Side-chain replacements in a nanobody against a response regulator receiver protein

The starting design is a 113-residue nanobody (VHH), modelled against helices, a loop and a short strand of a response regulator receiver protein from Verrucomicrobiota. All structures and outcomes here are computed predictions, untested by experiment.

Target, possibly a single domain: MSAVLAQIYIIDDEASVCTAYARLIRSAKMHPQMFASVEDFLRSEFTDENACVISDIQMPGISGIELPALLLKAGHKLPVIFVTAHDTPEARELAQTAGGAAYFRKPVDSQALLDAIEWSLRGQRHS

Starting nanobody: QVQLQESGGGLVQAGGSLRLSCAASGNIPILFLMGWYRQAPGKEREFVAAINVNRPPGYADSVKGRFTISRDNAKNTVYLQMNSLKPEDTAVYYCASIDDGYWGQGTQVTVSS

A model of the two together, with the target as the first chain:
Amino acid sequence: MSAVLAQIYIIDDEASVCTAYARLIRSAKMHPQMFASVEDFLRSEFTDENACVISDIQMPGISGIELPALLLKAGHKLPVIFVTAHDTPEARELAQTAGGAAYFRKPVDSQALLDAIEWSLRGQRHS
Amino acid sequence: QVQLQESGGGLVQAGGSLRLSCAASGNIPILFLMGWYRQAPGKEREFVAAINVNRPPGYADSVKGRFTISRDNAKNTVYLQMNSLKPEDTAVYYCASIDDGYWGQGTQVTVSS
């Protein structure tokens, strides 16, 4: 077992949402980091190892839907879990095409989110 | 609204195999993360396996190498192939759309020694 906690990056322009997710993630013995925008996240130092992103879709500036392509262009294979307050068939198609690891309607069930995170982290391991 | 329906459970001897199916019906959106959970009497529900539309499947350590999850998107069906079954695998198996929060009613799997 690694001594380094899983790194969970939270991107949502609503601070209360970020705080709620961070509290949940800490309770599961993982390390959350919060960002108000895709741009702020991309400027930060983040890791691909033992890590995933939870990103809102609709935000000012860069949409969360664009994040997987931007990560790939930068040489990163970080899994992205999408969350949205506006679930439509079109949003689901965009999220599927973007390669989302999971897709949640807000409000998000806590255990379901933790399960999706755990599954996403397992997908990073080669067997 | 989506309804999930499991089938394929039953009684099997240790070392045997079963294949569970989970069919989705109703107004089915794109379902991203589908999975199987199980719950034995007196125990908490535990994760078994999950599969995403875009990524390789993931498994609990206790079933890795013995169970295989797959999906047929055209049929809106997820499968769990269970090989080399052990008495410890005895449980009610639930299909779930993990991210959307839809759950099946469960199917009993009983593995006799």

Numbering runs sequentially along each chain, without an antibody scheme. The nanobody's CDR1 lies against the target from Arg92 to Tyr103 and reaches Ala116 and Trp119. CDR2 meets target Gln96, the Gly99 to Ala101 loop, Trp119 and Arg122. CDR3 touches the target's strand and forms a salt bridge to Arg92, while framework Tyr37 hydrogen-bonds to target Asp115. Each candidate carries replacements in the parent, the best nanobody so far.

When F32L+G58M is introduced, predicted binding is greatly weakened. In the parent, CDR1 Phe32 rests against target Arg92, Ala95, Gln96, Ala102 and Tyr103, and CDR2 Gly58 grazes Trp119. The candidate has no reliable pose. Losing the broad ring or adding bulk at 58 could each be responsible.

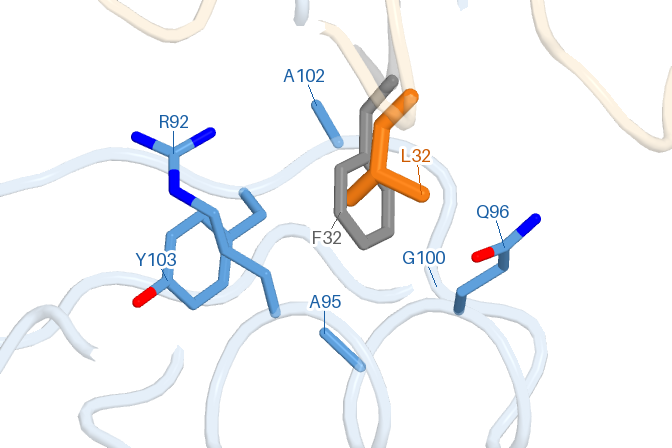
F32L near target Arg92, Gln96 and Tyr103, with the old side chain gray, the new one orange and target residues blue. Throughout, dashed lines are the polar contacts of just the one model drawn; the description keeps to bonds found in a majority of the models.

Under F32L+D99T, computed affinity drops steeply, again without a dependable pose. Besides the ring, this removes CDR3 Asp99, which touches target Ala102, Tyr103 and Phe104 and hydrogen-bonds to the Tyr103 backbone. The shared F32L is a suspect, but is never tested alone.

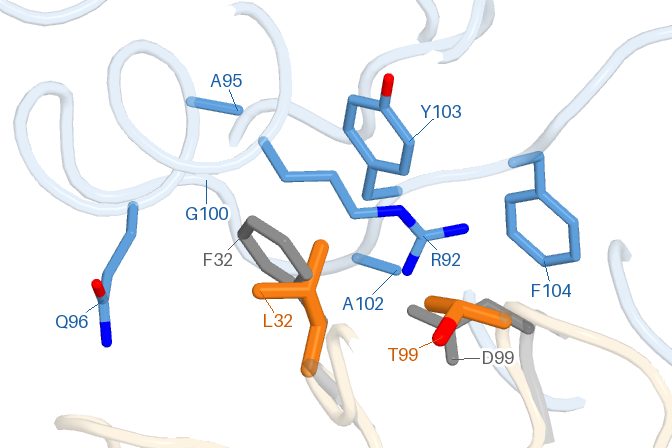
F32L+D99T laid onto the parent's pose, near target Arg92, Tyr103 and Phe104.

With L33Y, predicted affinity is severely compromised. CDR1 Leu33 sits against target Ala102, Ala116 and Trp119, and tyrosine there yields no convincing complex. A rigid, hydroxyl-tipped ring probably fits this nonpolar patch poorly.

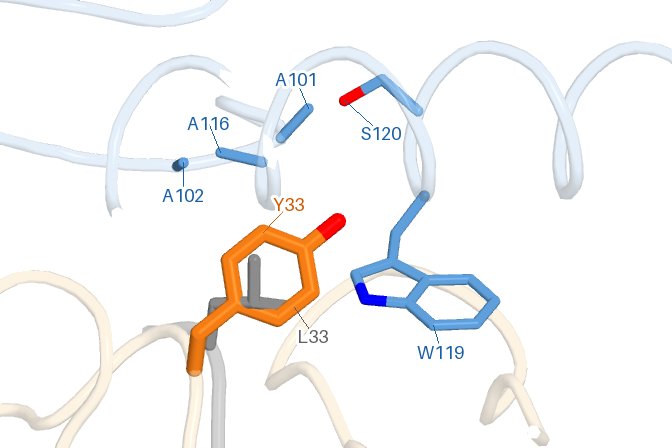
L33Y beside target Ala102, Ala116 and Trp119.

According to the prediction, Y59W+D99S binds better than the parent. In CDR2, Trp59 keeps the tyrosine's backbone hydrogen bond to target Arg122 and adds contact with His126, plausibly through its larger ring. Ser99 retains the Tyr103 backbone bond and Phe104 contact but packs less widely than aspartate. Nanobody Asn54 and Arg55 lose contact with target Gly99 and Pro79, respectively. Both replacements are carried forward.

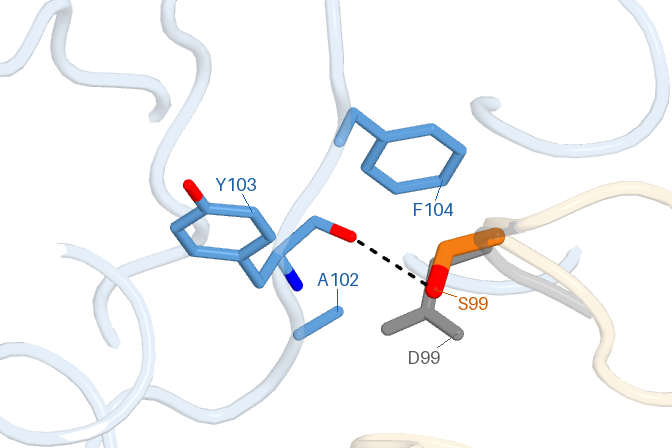
D99S beside target Ala102, Tyr103 and Phe104.

Swapped into the parent, N52I+S99G badly impairs modelled binding, leaving no trustworthy pose. CDR2 Asn52 hydrogen-bonds to the backbone of target Gly100 and Ala101, which an isoleucine side chain cannot do. Glycine strips the side chain facing target Phe104 and may loosen CDR3. Either could matter.

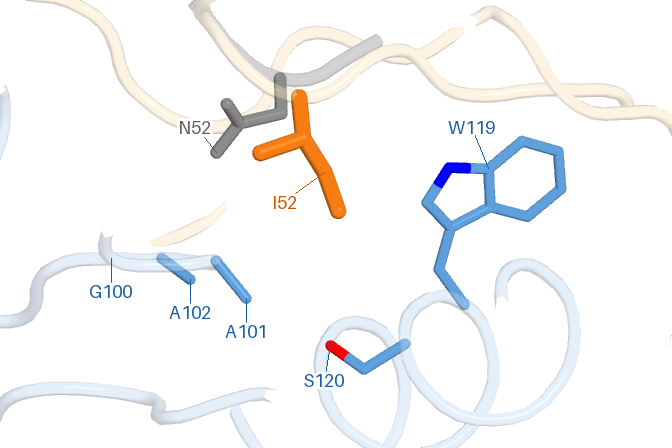
N52I near target Gly100, Ala101 and Trp119.

In the model, W59Y appears strongly unfavorable to binding. Tyr59 keeps the backbone bond to target Arg122 but loses His126. Nanobody Tyr37 also stops packing against target Asp115, while Arg55 regains Pro79. With Ser99 unchanged, this reversal isolates a benefit from tryptophan, which stays.

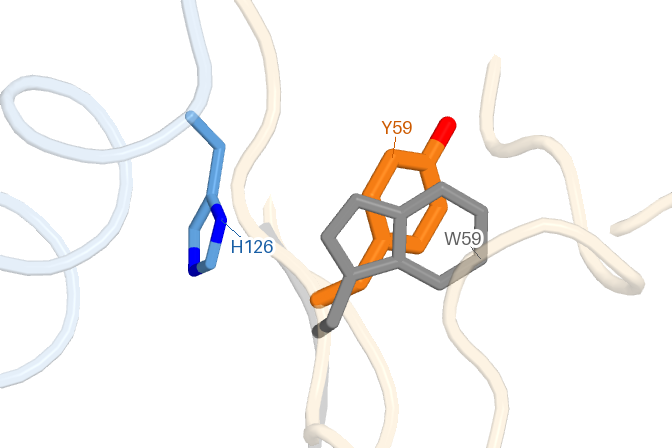
W59Y beside target His126.

When I30M+G58L enters the parent, predicted binding is much weaker. CDR1 Met30 keeps isoleucine's contacts with target Arg92 and Gln96 but loses Glu93. Leu58 reaches target Trp119, Arg122, Gly123 and His126, yet nanobody Ala50 loses its hydrogen bond to Trp119, Asn52 its bond to Gly100, and Tyr37 its packing on Asp115. Leucine may wedge CDR2 out of place, though methionine could share the blame.

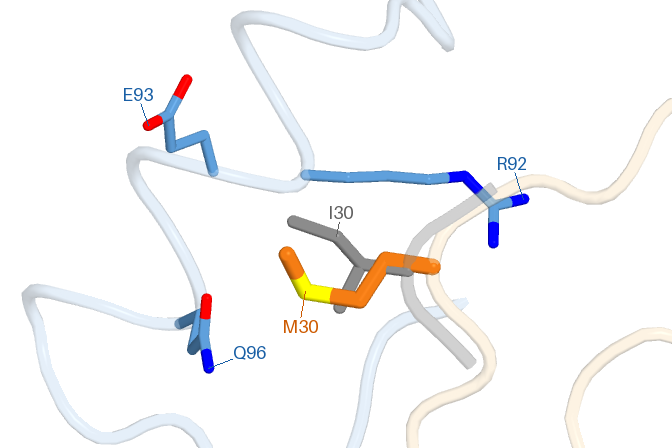
I30M beside target Arg92, Glu93 and Gln96.

Under P29R, expected affinity goes down. CDR1 Pro29 rests on target Arg92. The new arginine keeps that contact and forms a salt bridge with target Asp87, but brings positive charge close to Arg92. Repulsion, perhaps with the loss of proline's rigidity, seems to outweigh the bridge.

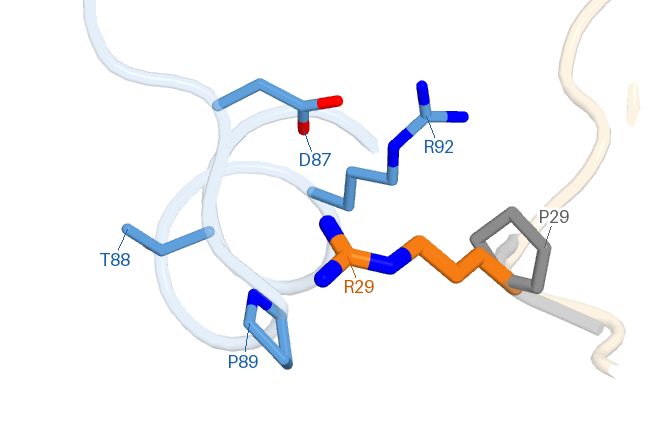
P29R near target Asp87 and Arg92.

With I98V+S99R, predicted affinity is heavily compromised and no credible pose emerges. Valine shortens a CDR3 side chain that touches target Ala112. Arginine puts a long, positive side chain where serine bonds to the target's Tyr103 backbone, possibly crowding the strand.

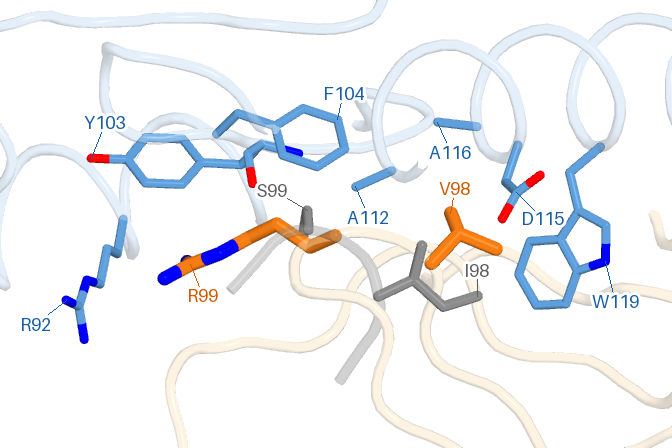
I98V+S99R near target Tyr103, Phe104 and Ala112.

According to the prediction, I30P binds far worse than the parent. Proline still touches target Arg92, Glu93 and Gln96, but the backbone hydrogen bond to Arg92 disappears, as does nanobody Phe32's contact with that arginine. New contacts from nanobody Leu31 to Gln96 and Arg55 to Pro79 do not compensate. Proline lacks an amide hydrogen and restricts the backbone, which may explain the lost bond.

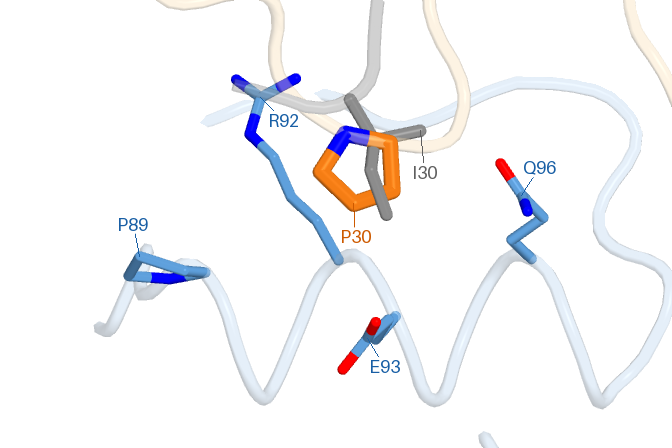
I30P beside target Arg92, Glu93 and Gln96.

Placed in the parent, P57I+S99R sharply impairs computed binding, and the pose is uncertain. CDR2 Pro57 has no consistent target contact but may shape the loop. Arginine again displaces the serine at the target's strand, making it the common suspect, although it is never isolated.

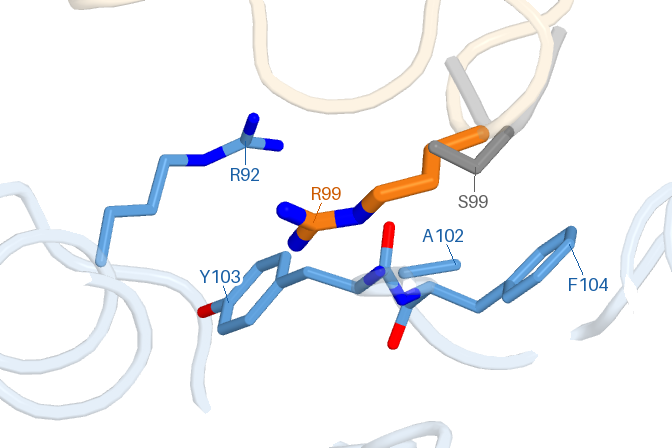
S99R laid onto the parent's pose, near target Arg92, Tyr103 and Phe104.

It seems from the model that P56L is favorable to binding. Both proline and leucine at this CDR2 position only brush target Trp119. Meanwhile nanobody Ile30 loses contact with Gln96, and Asn52 and Asn54 lose bonds to the Gly100 and Gln96 backbones, respectively. The contacts do not explain the gain. Leu56 is carried forward.

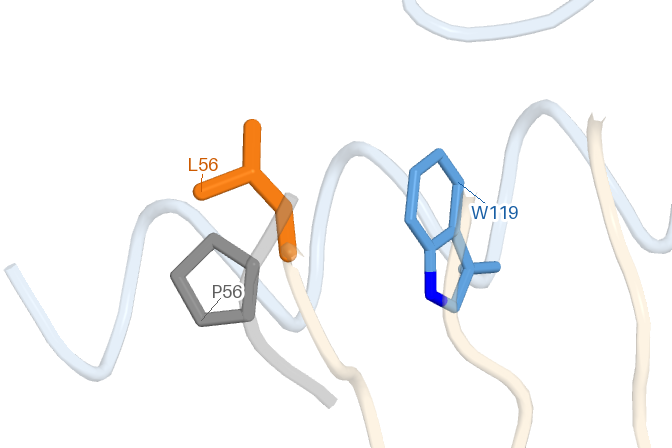
P56L beside target Trp119.

When L33F+I98V is introduced, predicted binding falls greatly. Phe33 touches target Ala116 and Trp119 but loses leucine's contact with Ala102. Val98 still meets target Ala112, and framework Phe47 gains contact with Arg122. The ring is the likelier culprit, given the result for tyrosine, but valine is not cleared.

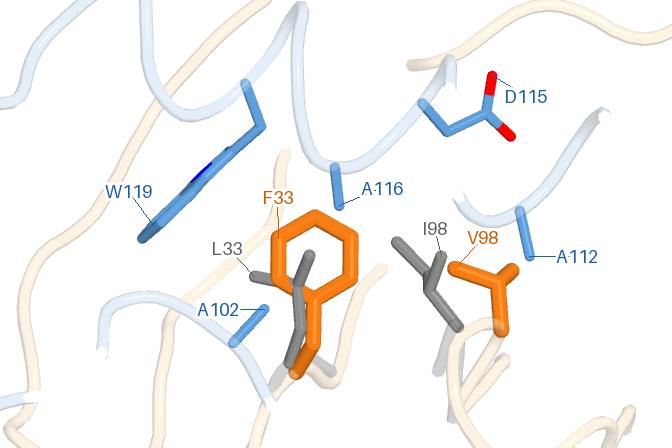
L33F+I98V near target Ala102, Ala112, Ala116 and Trp119.

Under L33W+W59Y, modelled affinity declines steeply. Trp33 hydrogen-bonds to the target's Ala101 backbone and packs against Ala101, Ala102 and Trp119, but gives up Ala116. Tyr59 preserves the backbone bond to target Arg122. Since W59Y alone was costly in an earlier parent, the loss cannot be pinned on Trp33.

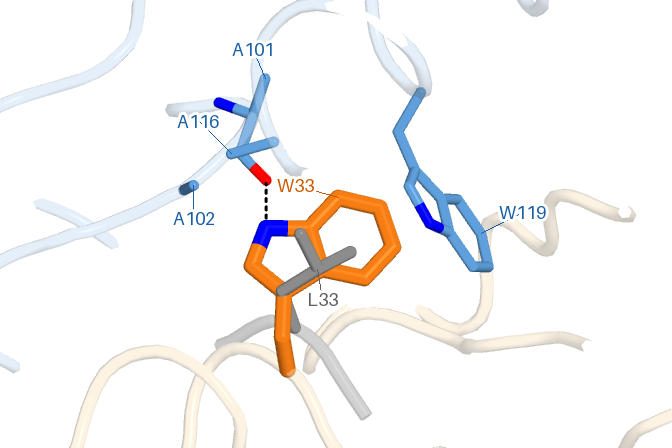
L33W near target Ala101, Ala102, Ala116 and Trp119.

With L33W+A50K, expected affinity is severely compromised, and there is no reliable pose. CDR2 Ala50 lies against target Trp119 and bonds to it through its own backbone. Lysine adds length and charge there while tryptophan enlarges position 33, so the pair probably overcrowds Trp119.

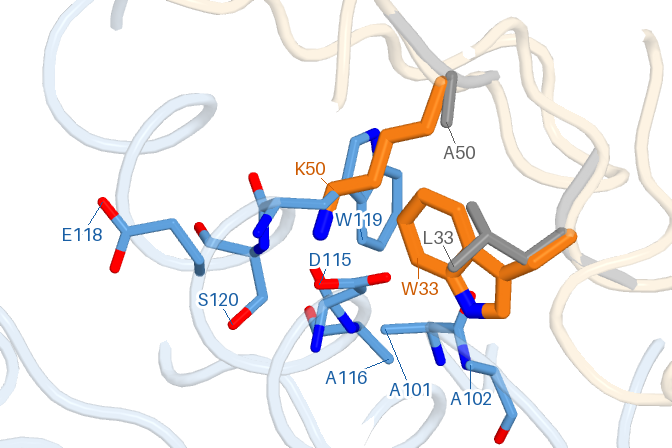
L33W+A50K laid onto the parent's pose, near target Ala102, Ala116 and Trp119.

According to the prediction, G58A+S99D binds better than the parent. Where glycine only skims target Trp119, alanine's methyl packs against Trp119 and Arg122. The restored Asp99 keeps the Tyr103 backbone bond and Phe104 contact and adds packing on Tyr103. Nanobody Phe47 gains contact with Arg122 and Asn54 recovers its Gln96 bond, while Tyr37 and Ile98 lose packing on Asp115 and Ala112, respectively. Both replacements are kept, and their contributions cannot be separated.

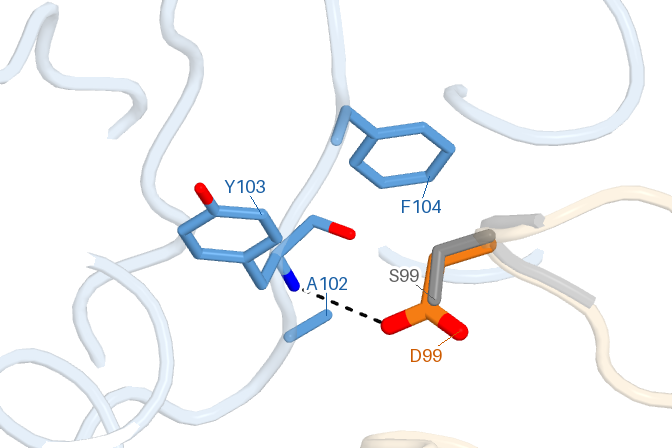
S99D beside target Ala102, Tyr103 and Phe104.

This candidate is the best overall, with a confidently modelled interface and far better predicted binding than the start. Its net replacements are P56L+G58A+Y59W, all in CDR2.

Final nanobody: QVQLQESGGGLVQAGGSLRLSCAASGNIPILFLMGWYRQAPGKEREFVAAINVNRLPAWADSVKGRFTISRDNAKNTVYLQMNSLKPEDTAVYYCASIDDGYWGQGTQVTVSS

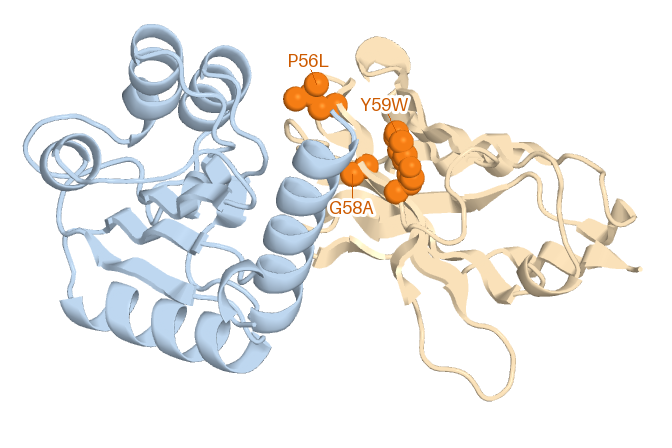
The whole final complex, target pale blue and nanobody pale orange, with the side chains of P56L+G58A+Y59W as orange spheres.

The predictions favor a nanobody that surrounds target Trp119 with small or aliphatic side chains: Leu33, Ala50, Leu56 and Ala58. Nanobody Trp59 extends this surface to target His126 and is preferred over tyrosine. Against the target's Arg92 to Gln96 helix, they favor keeping Pro29, Ile30 with its backbone bond, and the ring of Phe32. Short polar side chains suit the target's exposed backbone, with Asn52 at Ala101, Asn54 at Gln96, and aspartate or serine at 99 against Tyr103. Nanobody Tyr37 and Asp100 retain their links to target Asp115 and Arg92, though neither is varied.

The predictions argue against arginine at nanobody position 29, proline at 30 and aromatic rings at 33, most clearly tyrosine. On evidence from paired replacements only, they also discourage leucine at 32, lysine at 50, isoleucine at 52, leucine or methionine at 58, and arginine, glycine or threonine at 99. Added bulk or a new bond appears to help only where the existing fit can accommodate it.